# Side-chain changes in a minibinder against a DUF7281 protein

The target was a DUF7281 domain-containing protein from Chromatiaceae.

Target sequence: MTTLSKQTARALLRVVQSSDEGFTASKTLRQFSADYGIGRNKGVRLLFDAEDKAHVRELLCAEGIDPATAPAAWDPLTRAQALELGPNEKFAFRPVKRDRVAIKALAQRPLRMAGERLRLPPACHLDIDGPMGARLLEHETALLVENWECFNRIDAIDLDLSPAGDDPIVIWRGDGSDTRAGQALALLHALDIPVWAFVDYDPAGLLIAERLPRLAGIITPEPLRLEEDLGRGLTDRYQAQLPMAAAVLDGSHQEPVCRLWAIVRRHGRALPQERYVRLPTT

Starting binder sequence: SFELSPEEEKLDEEAMKIVRRLVRKIVEGGDLKEAAREVKEEVRGYSNDELELMADVAGEELEEEQNPRYRRGYLILISLIEEVLEENRQ

Here is the predicted structure of the unmutated complex.
């Protein structure tokens, strides 16, 4: 099995140090119980009897964790540094998922990595090391998705994704922080394969597409549908984005960007890509 | 695949709302030490069962948080909750 996470270890320390057998069944404890077969689920409670606690102690010891470690002392360096304003006030926490990129395949398509073909359940993804992805991914095209909801529910998008190829690697762009967005872009550069963009139909989304390596196209609805939908778009959002984007987009040499920019600019409106997430019918 | 019952989902959602509110008070407060002190006093108002769930939920949220300021906020909150739990056990 994998190494216990810091969060799981903290919860287990509370379990073994308590004289109580019943604990609130947090997602953390439920996942632990399911993974290790320790503890008994009883609704919103998990029960750990003395034998269960003995097994948890054995696991903690096997991980190099003293079962008597106070949960408050677990990971004390970070707490001390977070609250201390002295010599370490410039200490910057590194994100746990530094160099991480969220990836998946389209429904019923394999995620191809390191000679393996993985089939992911709907609405699931892998969060991988970017450099590892660059070495190991075997897809011939990429589909970069700006919005998390659209990435998470890519199989529910009411648009034709086939222009991106039969089996693209689907990559989430990130939430706009330089850390994750930079990692997705670096992965695309390293993969050096044709890239399709699924972004908001607005000046900011087009800037994202403009900066992608080997941009092959942008996922859109049929032209008439796109123009109808843009007619009901957001004027204020477009106007707010326009000053930063217009010069770059007007100067673009990328045909897919130029074509879409002409349409978006003619309407003067922003259309969020989430518009095309199919709502549950039942 | 791992699935939560409706009752389990409601419990987690309620704890998550509290956790996010407390983290915002820590992160968006003007003085970090003062905000942490105020949040710790608020944390004392929860039962041990609630605090245990809140600590777990905060840890789950931390695993997904990418913004360094908010990561710091979650770490502070977890520490405050565990301090209160330790105090209550004594």
């Amino acid at each position: 099995m994998t190494t216990l996470s810091k969060q799981t270890a903290r919860a287990l320390l509370r379990v073994v140090q308590s004289s109580d057998e019943g604990f609130t069944a947090s997602k953390t404890l439920r996942q632990f119980s399911a993974d290790y077969g320790i503890g008994r689920n009883k609704g919103v409670r998990l029960l750990f009897d003395a034998e269960d606690k003995a097994h948890v102690r054995e696991l903690l010891c096997a991980e190099g964790i003293d079962p008597a470690t106070a949960p408050a002392a677990w990971d004390p360096l970070t707490r001390a540094q977070a609250l201390e304003l002295g010599p370490n006030e410039k200490f910057a926490f590194r994100p746990v998922k530094r160099d991480r990129v969220a990836i998946k395949a389209l429904a019923q398509r394999p995620l191809r990595m390191a000679g393996e073909r993985l089939r992911l359940p709907p609405a699931c993804h892998l969060d991988i090391d970017g450099p590892m992805g660059a070495r190991l991914l075997e897809h011939e095209t990429a589909l970069l998705v700006e919005n998390w909801e659209c990435f998470n529910r890519i199989d529910a998008i009411d648009l034709d994704l086939s222009p991106a190829g039969d089996d693209p690697i689907v990559i989430w762009r990130g939430d706009g922080s330089d850390t994750r967005a930079g990692q997705a872009l670096a992965l695309l550069h390293a993969l050096d394969i044709p890239v399709w963009a699924f972004v908001d139909y607005d000046p900011a989304g087009l800037l994202i597409a403009e900066r992608l390596p080997r941009l092959a196209g942008i996922i859109t609805p049929e032209p008439l549908r796109l123009e109808e939908d843009l007619g009901r778009g957001l004027t204020d959002r477009y106007q707010a984005q326009l000053p930063m984007a217009a010069a770059v987009l007007d100067g673009s040499h990328q045909e897919p960007v130029c074509r879409l920019w002409a349409i978006v600019r003619r309407h003067g409106r922003a259309l969020p890509q989430e518009r095309y997430v199919r709502l549950p019918t039942t | 695949s791992f699935e939560l019952s409706p009752e389990e989902e409601k419990l987690d959602e309620e704890a998550m709302k509290i956790v996010r509110r407390l983290v915002r008070k820590i992160v968006e407060g003007g003085d970090l030490k003062e905000a942490a002190r105020e949040v710790k006093e608020e944390v004392r108002g929860y039962s041990n069962d609630e605090l245990e769930l809140m600590a777990d939920v905060a840890g789950e949220e931390l695993e997904e948080e990418q913004n360094p300021r908010y990561r710091r906020g979650y770490l502070i909150l977890i520490s405050l909750i565990e301090e209160v739990l330790e105090e209550n056990r004594q």

Nothing was measured in a laboratory: every structure and outcome was a computer prediction.

## Aspartate 56 to isoleucine

Binder Asp56, in helix 3, formed a salt bridge with target Arg14, hydrogen-bonded to Ser26 and, through backbone, Gln7, and touched Thr28. Set against the starting design, the isoleucine variant was a weaker predicted binder and was discarded. It had no reliable modelled pose, probably because a hydrocarbon side chain could not satisfy these polar partners.

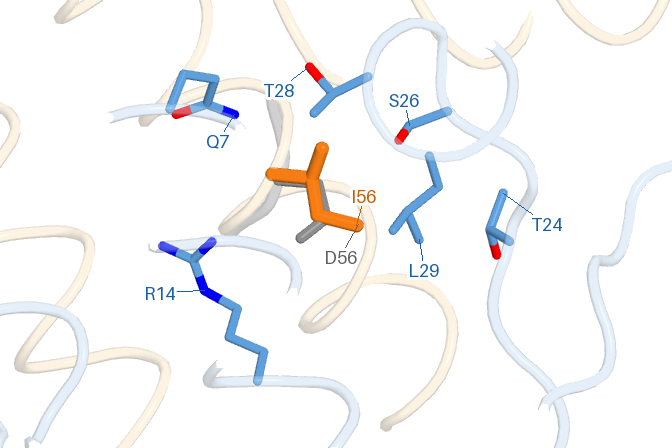
Aspartate 56 (gray) to isoleucine (orange), with target residues including Gln7, Arg14 and Ser26 in blue. In every panel, a dashed line is a polar contact in that particular model; the text follows the consensus of the predictions, so the two can differ.

## Alanine 55 to asparagine and leucine 75 to tyrosine

Binder Ala55 grazed target Arg14, and binder Leu75 grazed target Asp75. With asparagine and tyrosine in their places, the binder was predicted to grip more loosely than the current lead, still the starting design. Its placement became uncertain. Either larger side chain may have crowded the interface, but their effects could not be separated.

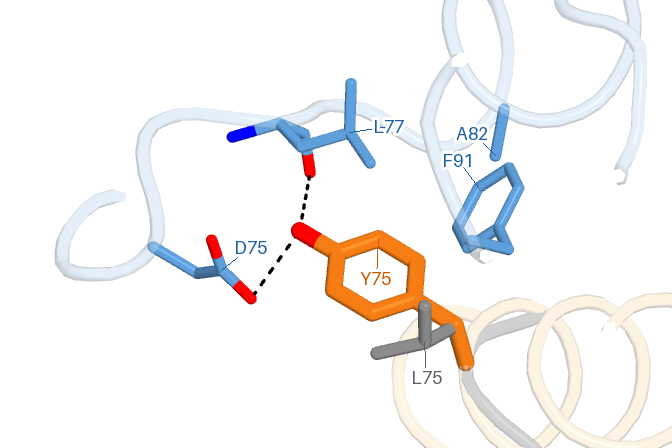
Leucine 75 to tyrosine, with target Asp75, Leu77, Ala82 and Phe91.

## Glutamate 60 to phenylalanine

Binder Glu60, a turn beyond Asp56, lay against target Lys27 and hydrogen-bonded to the backbone and side chain of Thr28. The phenylalanine variant was dropped, with poorer predicted binding. No dependable pose emerged, plausibly because the ring could not replace those hydrogen bonds.

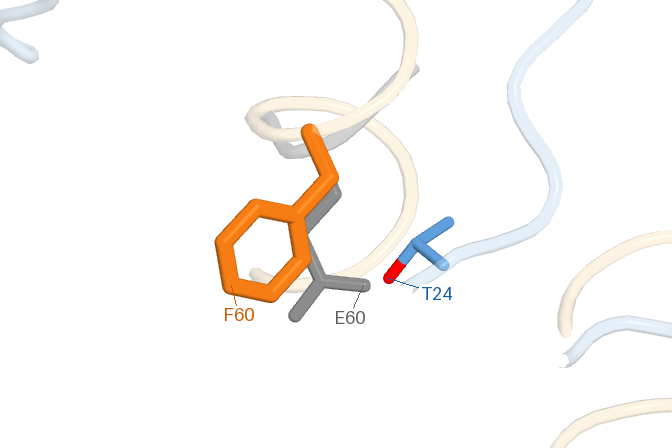
Glutamate 60 to phenylalanine, with target Thr24.

## Arginine 71 to phenylalanine

Binder Arg71, in helix 4, had no lasting contact with the target. Computationally, the phenylalanine variant bound comparably to the current lead, which was retained. The ring settled against target Phe93, Pro95 and Arg98, and the contacts did not explain why this added packing brought no benefit.

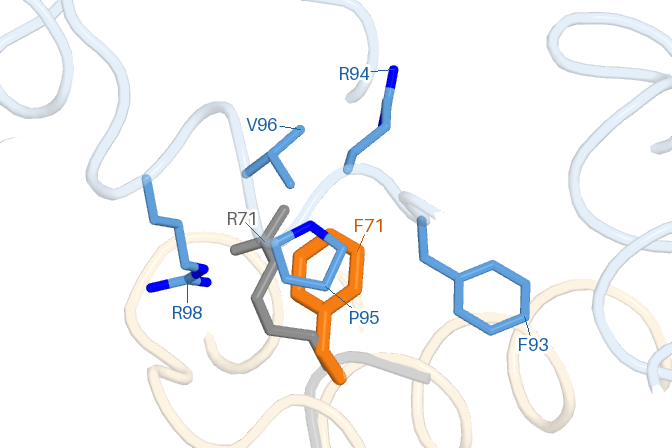
Arginine 71 to phenylalanine, with target Phe93, Pro95 and Arg98.

## Glutamate 7 to leucine and arginine 71 to leucine

Binder Glu7, in helix 1, brushed target Val44, while binder Arg71 lacked a steady partner. With leucine at both positions, predicted affinity was maintained, and neither change was kept. Leu7 packed against target Val44, Leu71 stayed unengaged, and in a shifted pose binder Glu82 added packing against target Arg14. Both changed positions appeared peripheral.

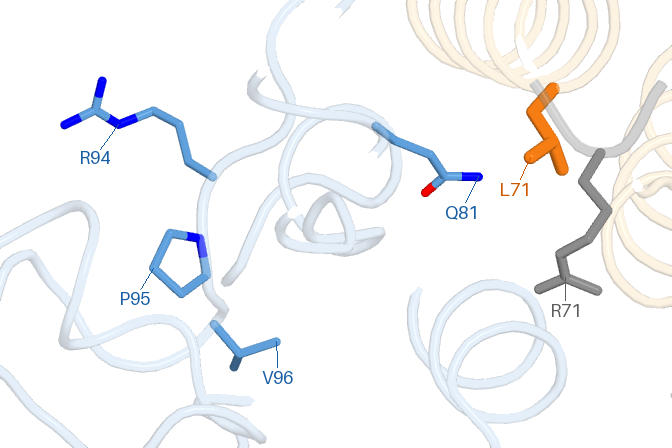
Arginine 71 to leucine, with target Gln81, Arg94, Pro95 and Val96.

## Glutamate 82 to tryptophan

Binder Glu82, in helix 4, formed a salt bridge with target Arg14 and rested against Arg10, Pro71 and Ala72. The tryptophan variant was a weaker predicted binder than the current lead. It could not be placed reliably, suggesting that a bulky, neutral ring was a poor substitute for an acid beside these arginines.

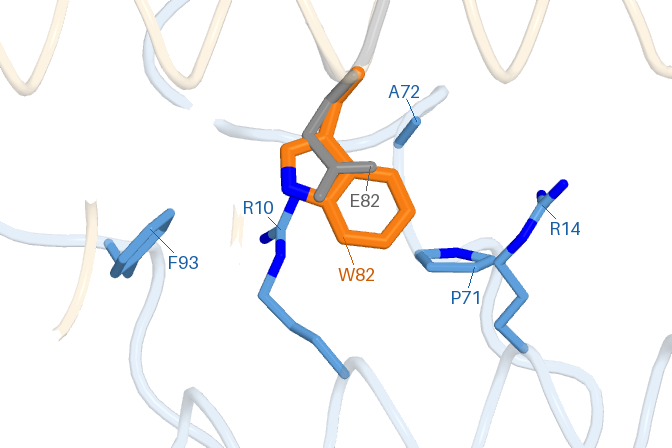
Glutamate 82 to tryptophan, with target Arg10, Arg14, Pro71 and Ala72.

## Aspartate 49 to isoleucine and glutamate 82 to serine

Binder Asp49 and Glu82 formed salt bridges with target Arg45 and Arg14, respectively. Once they became isoleucine and serine, the expected grip was looser than the current lead's. The pose was uncertain. Lost charge pairing was a likely cause, although neither change could be blamed individually.

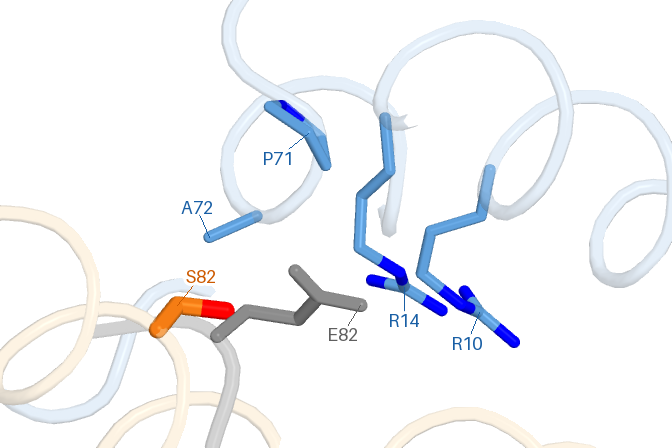
Glutamate 82 to serine, with target Arg10, Arg14, Pro71 and Ala72.

## Phenylalanine 2 to tyrosine

Binder Phe2, in the N-terminal loop, leaned on target Arg30. The tyrosine variant brought no predicted gain or loss and was set aside. Tyr2 kept that contact, so its hydroxyl apparently added little. Elsewhere, binder Arg72 lost its packing against target Ala82.

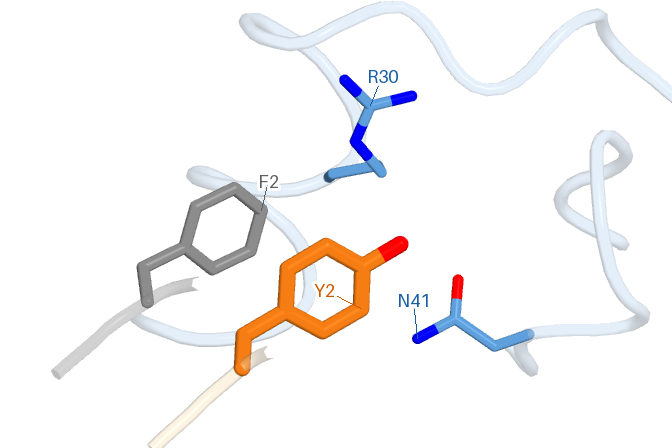
Phenylalanine 2 to tyrosine, with target Arg30 and Asn41.

## Aspartate 12 to glutamate

Binder Asp12, in helix 1, formed a salt bridge with target Arg30. Computationally, the glutamate variant bound more favorably than the current lead and replaced it. The pose shifted, and Glu12 instead lay against target Lys27 and hydrogen-bonded to its backbone. The extra methylene probably gave the carboxylate the necessary reach.

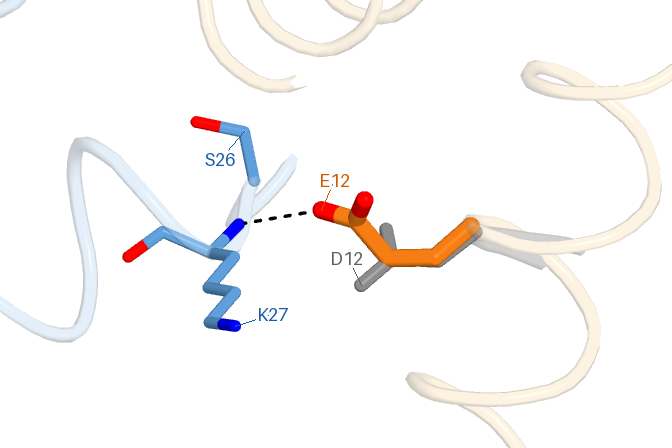
Aspartate 12 to glutamate, with target Ser26 and Lys27.

## Aspartate 56 to arginine and isoleucine 76 to valine

Binder Asp56 still engaged target Gln7, Arg14, Ser26 and Thr28, while binder Ile76 touched target Ala82. Following the changes to arginine and valine, predicted affinity fell far below the current lead's. No trustworthy pose remained. Repulsion between binder Arg56 and target Arg14 was plausible, although the smaller valine may have contributed.

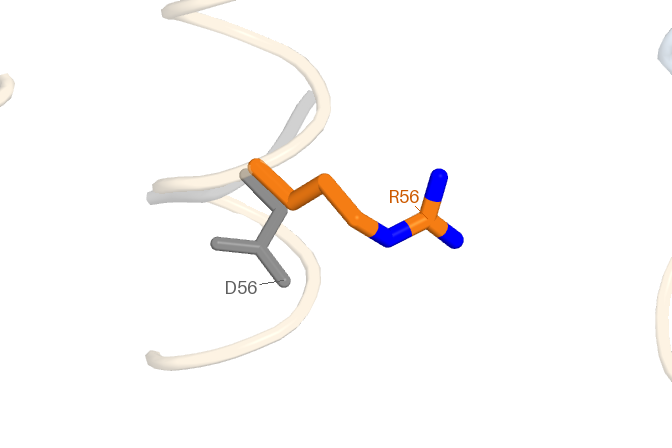
Aspartate 56 to arginine, with no target residue near enough to be drawn.

## Aspartate 56 to serine

Here binder Asp56, the partner of target Arg14 and Ser26, alone became serine. Set against the current lead, this variant was a far weaker predicted binder. It too lacked a reliable pose. Serine is polar but short and uncharged, so the losses with isoleucine, arginine and serine together suggested a need for the carboxylate.

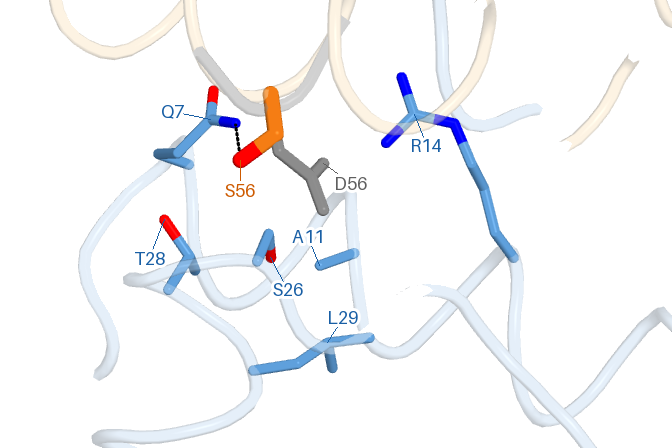
Aspartate 56 to serine, with target Gln7, Arg14, Ser26 and Thr28.

## Glutamate 8 to tyrosine

Binder Glu8, in helix 1, formed a salt bridge with target Arg30 and touched Val44. With tyrosine there, the binder was predicted to grip far more loosely than the current lead. Its placement was unresolved. Since binder position 12 no longer paired with target Arg30, this change may have left that arginine without an acidic partner.

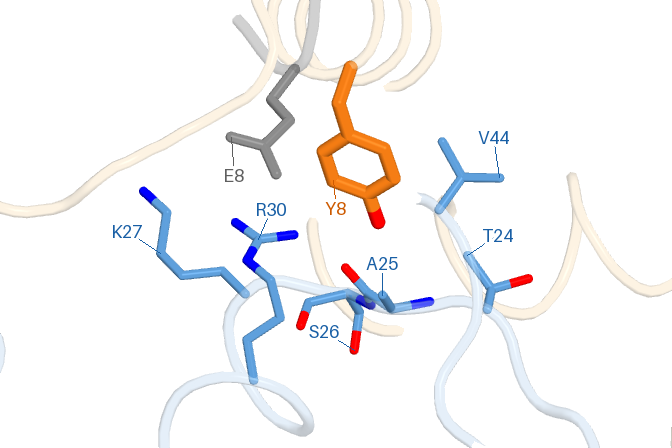
Glutamate 8 to tyrosine, with target Lys27, Arg30 and Val44.

## Serine 79 to isoleucine

Binder Ser79, in helix 4, sat against the target's Arg79. The isoleucine variant was kept as the current lead, with better predicted binding. Ile79 only skimmed target Ala82, but the pose shifted and binder Arg72 gained packing against target Leu85. The benefit may have come from this repositioning more than from direct contact.

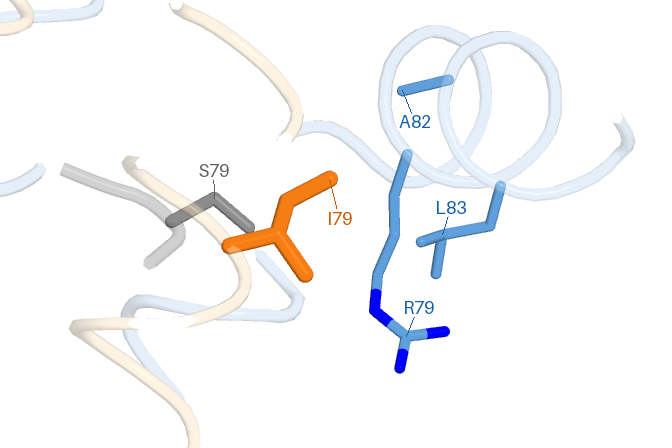
Serine 79 to isoleucine, with target Arg79, Ala82 and Leu83.

## Glutamate 82 to aspartate

Binder Glu82 paired with target Arg14 and touched Pro71 and Ala72. In the computation, the aspartate variant compared favorably with the current lead and succeeded it. Asp82 retained the salt bridge and the Pro71 contact. As the pose shifted, binder Glu12, Glu52 and Ala55 gained packing against target Ser26, Phe23 and Arg14, respectively, while binder Leu75 left target Thr78. Unlike tryptophan or serine, aspartate preserved the charge, and its shorter reach perhaps allowed closer seating.

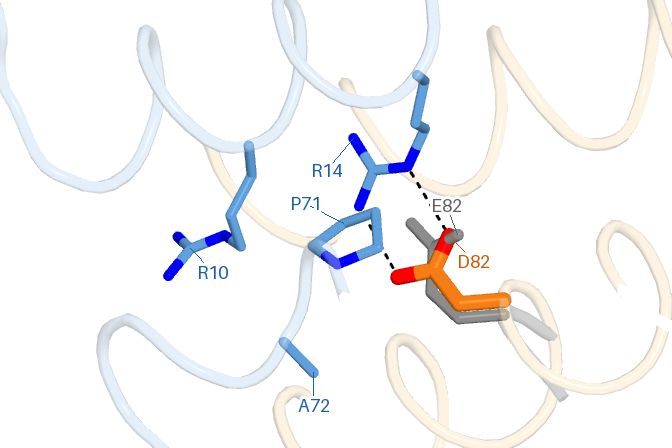
Glutamate 82 to aspartate, with target Arg10, Arg14, Pro71 and Ala72.

## Glutamate 52 to asparagine and isoleucine 79 to arginine

Binder Glu52 touched target Phe23, and binder Ile79 by now lay against target Ala72, Leu77 and Phe91. With asparagine and arginine in their places, predicted affinity increased, and both changes entered the current lead.

Asn52 kept the Phe23 contact. Binder Arg79 packed against target Leu85 and Phe91 and hydrogen-bonded to the latter's backbone. Binder Ile76 gained target Leu77, while binder Leu53 lost target Thr24. Arginine's long stem and polar tip plausibly suited this site, but neither change could be credited alone.

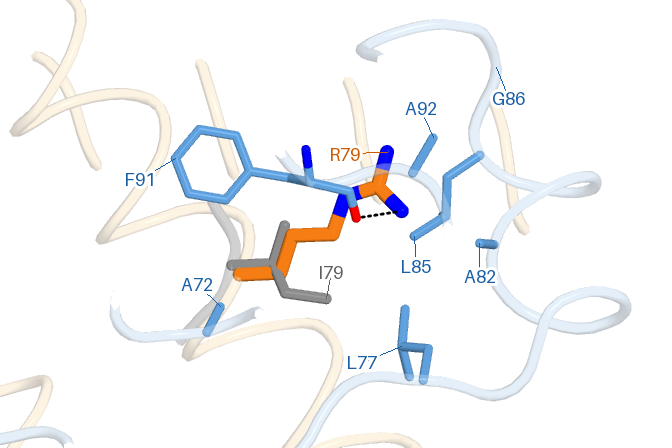
Isoleucine 79 to arginine, with target Ala72, Leu77, Leu85 and Phe91.

## Arginine 79 to aspartate

Binder Arg79, which engaged target Leu85 and Phe91, became aspartate. This variant was a weaker predicted binder than the current lead and was discarded. Asp79 made only glancing contact with target Ala72 and Arg79, and binder Leu32, Arg72 and Ile76 lost their packing against target Glu84, Gln81 and Leu77, respectively. Aspartate was probably too short to reach Phe91, and its side chain could not donate arginine's hydrogen bond.

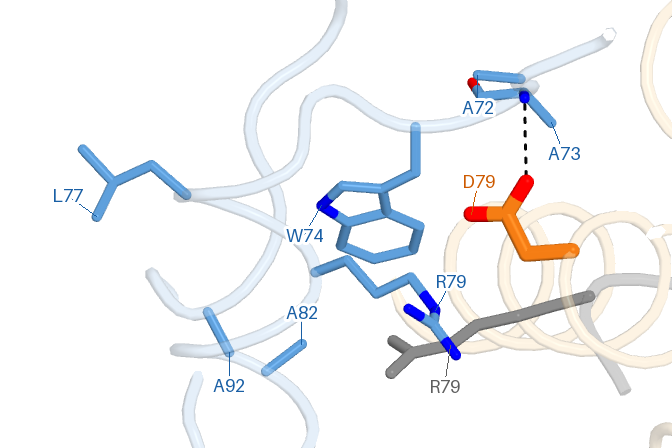
Arginine 79 to aspartate, with target Ala72, Leu77 and Arg79.

## Phenylalanine 2 to methionine

Binder Phe2 still rested on target Arg30. Once it became methionine, the expected grip was about as tight as that of the current lead, which stayed in place. Met2 packed against target Gln31 and made a backbone hydrogen bond with it, while binder Glu83 gained a hydrogen bond to target Asn88. As with tyrosine, this loop position seemed tolerant.

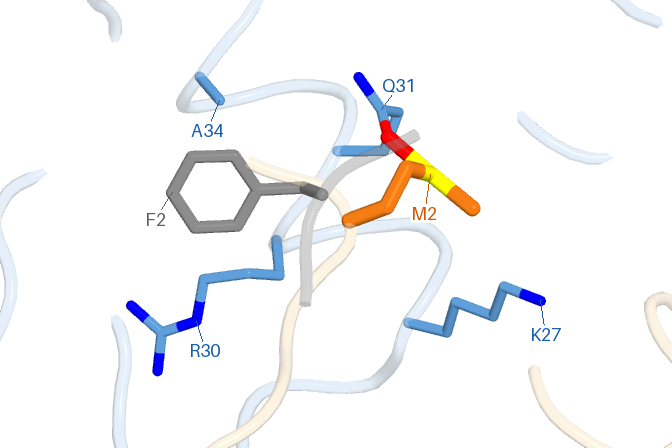
Phenylalanine 2 to methionine, with target Lys27, Arg30, Gln31 and Ala34.

## The final design and what the target favors

The best design carried Glu12, Asn52, Arg79 and Asp82. It was predicted to bind far better than the start, with a confidently modelled interface.

Final sequence: SFELSPEEEKLEEEAMKIVRRLVRKIVEGGDLKEAAREVKEEVRGYSNDELNLMADVAGEELEEEQNPRYRRGYLILIRLIDEVLEENRQ

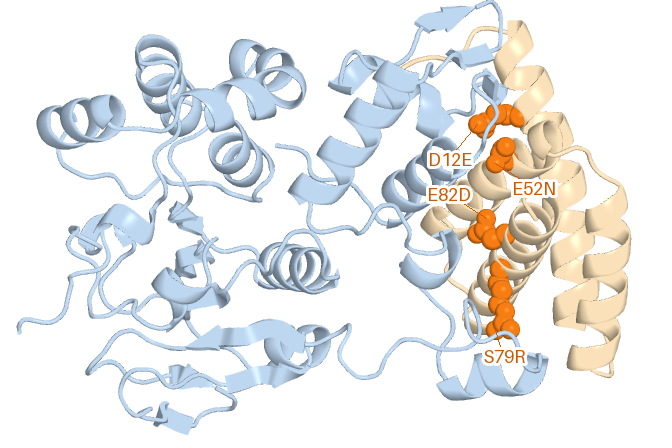
The final complex, with the target pale blue, the binder pale orange and side chains that differ from the start as orange spheres.

The predictions favored binder acids facing the target's arginines: Asp56 and Asp82 at Arg14, Glu8 at Arg30 and, less certainly, Asp49 at Arg45. They also favored binder Glu12 and Glu60, which hydrogen-bonded to the target backbone around Lys27 and Thr28. Length mattered as well as charge, with glutamate preferred at binder position 12 and aspartate at 82.

At binder position 79, they favored a larger side chain, either isoleucine or, alongside Asn52, an arginine reaching target Leu85 and Phe91. Binder positions 2, 7 and 71 tolerated the changes tried without benefit. The predictions argued against replacing the interface acids at 8, 56, 60 and 82 with uncharged residues, placing aspartate at 79, or combining Asn55 with Tyr75 or Arg56 with Val76.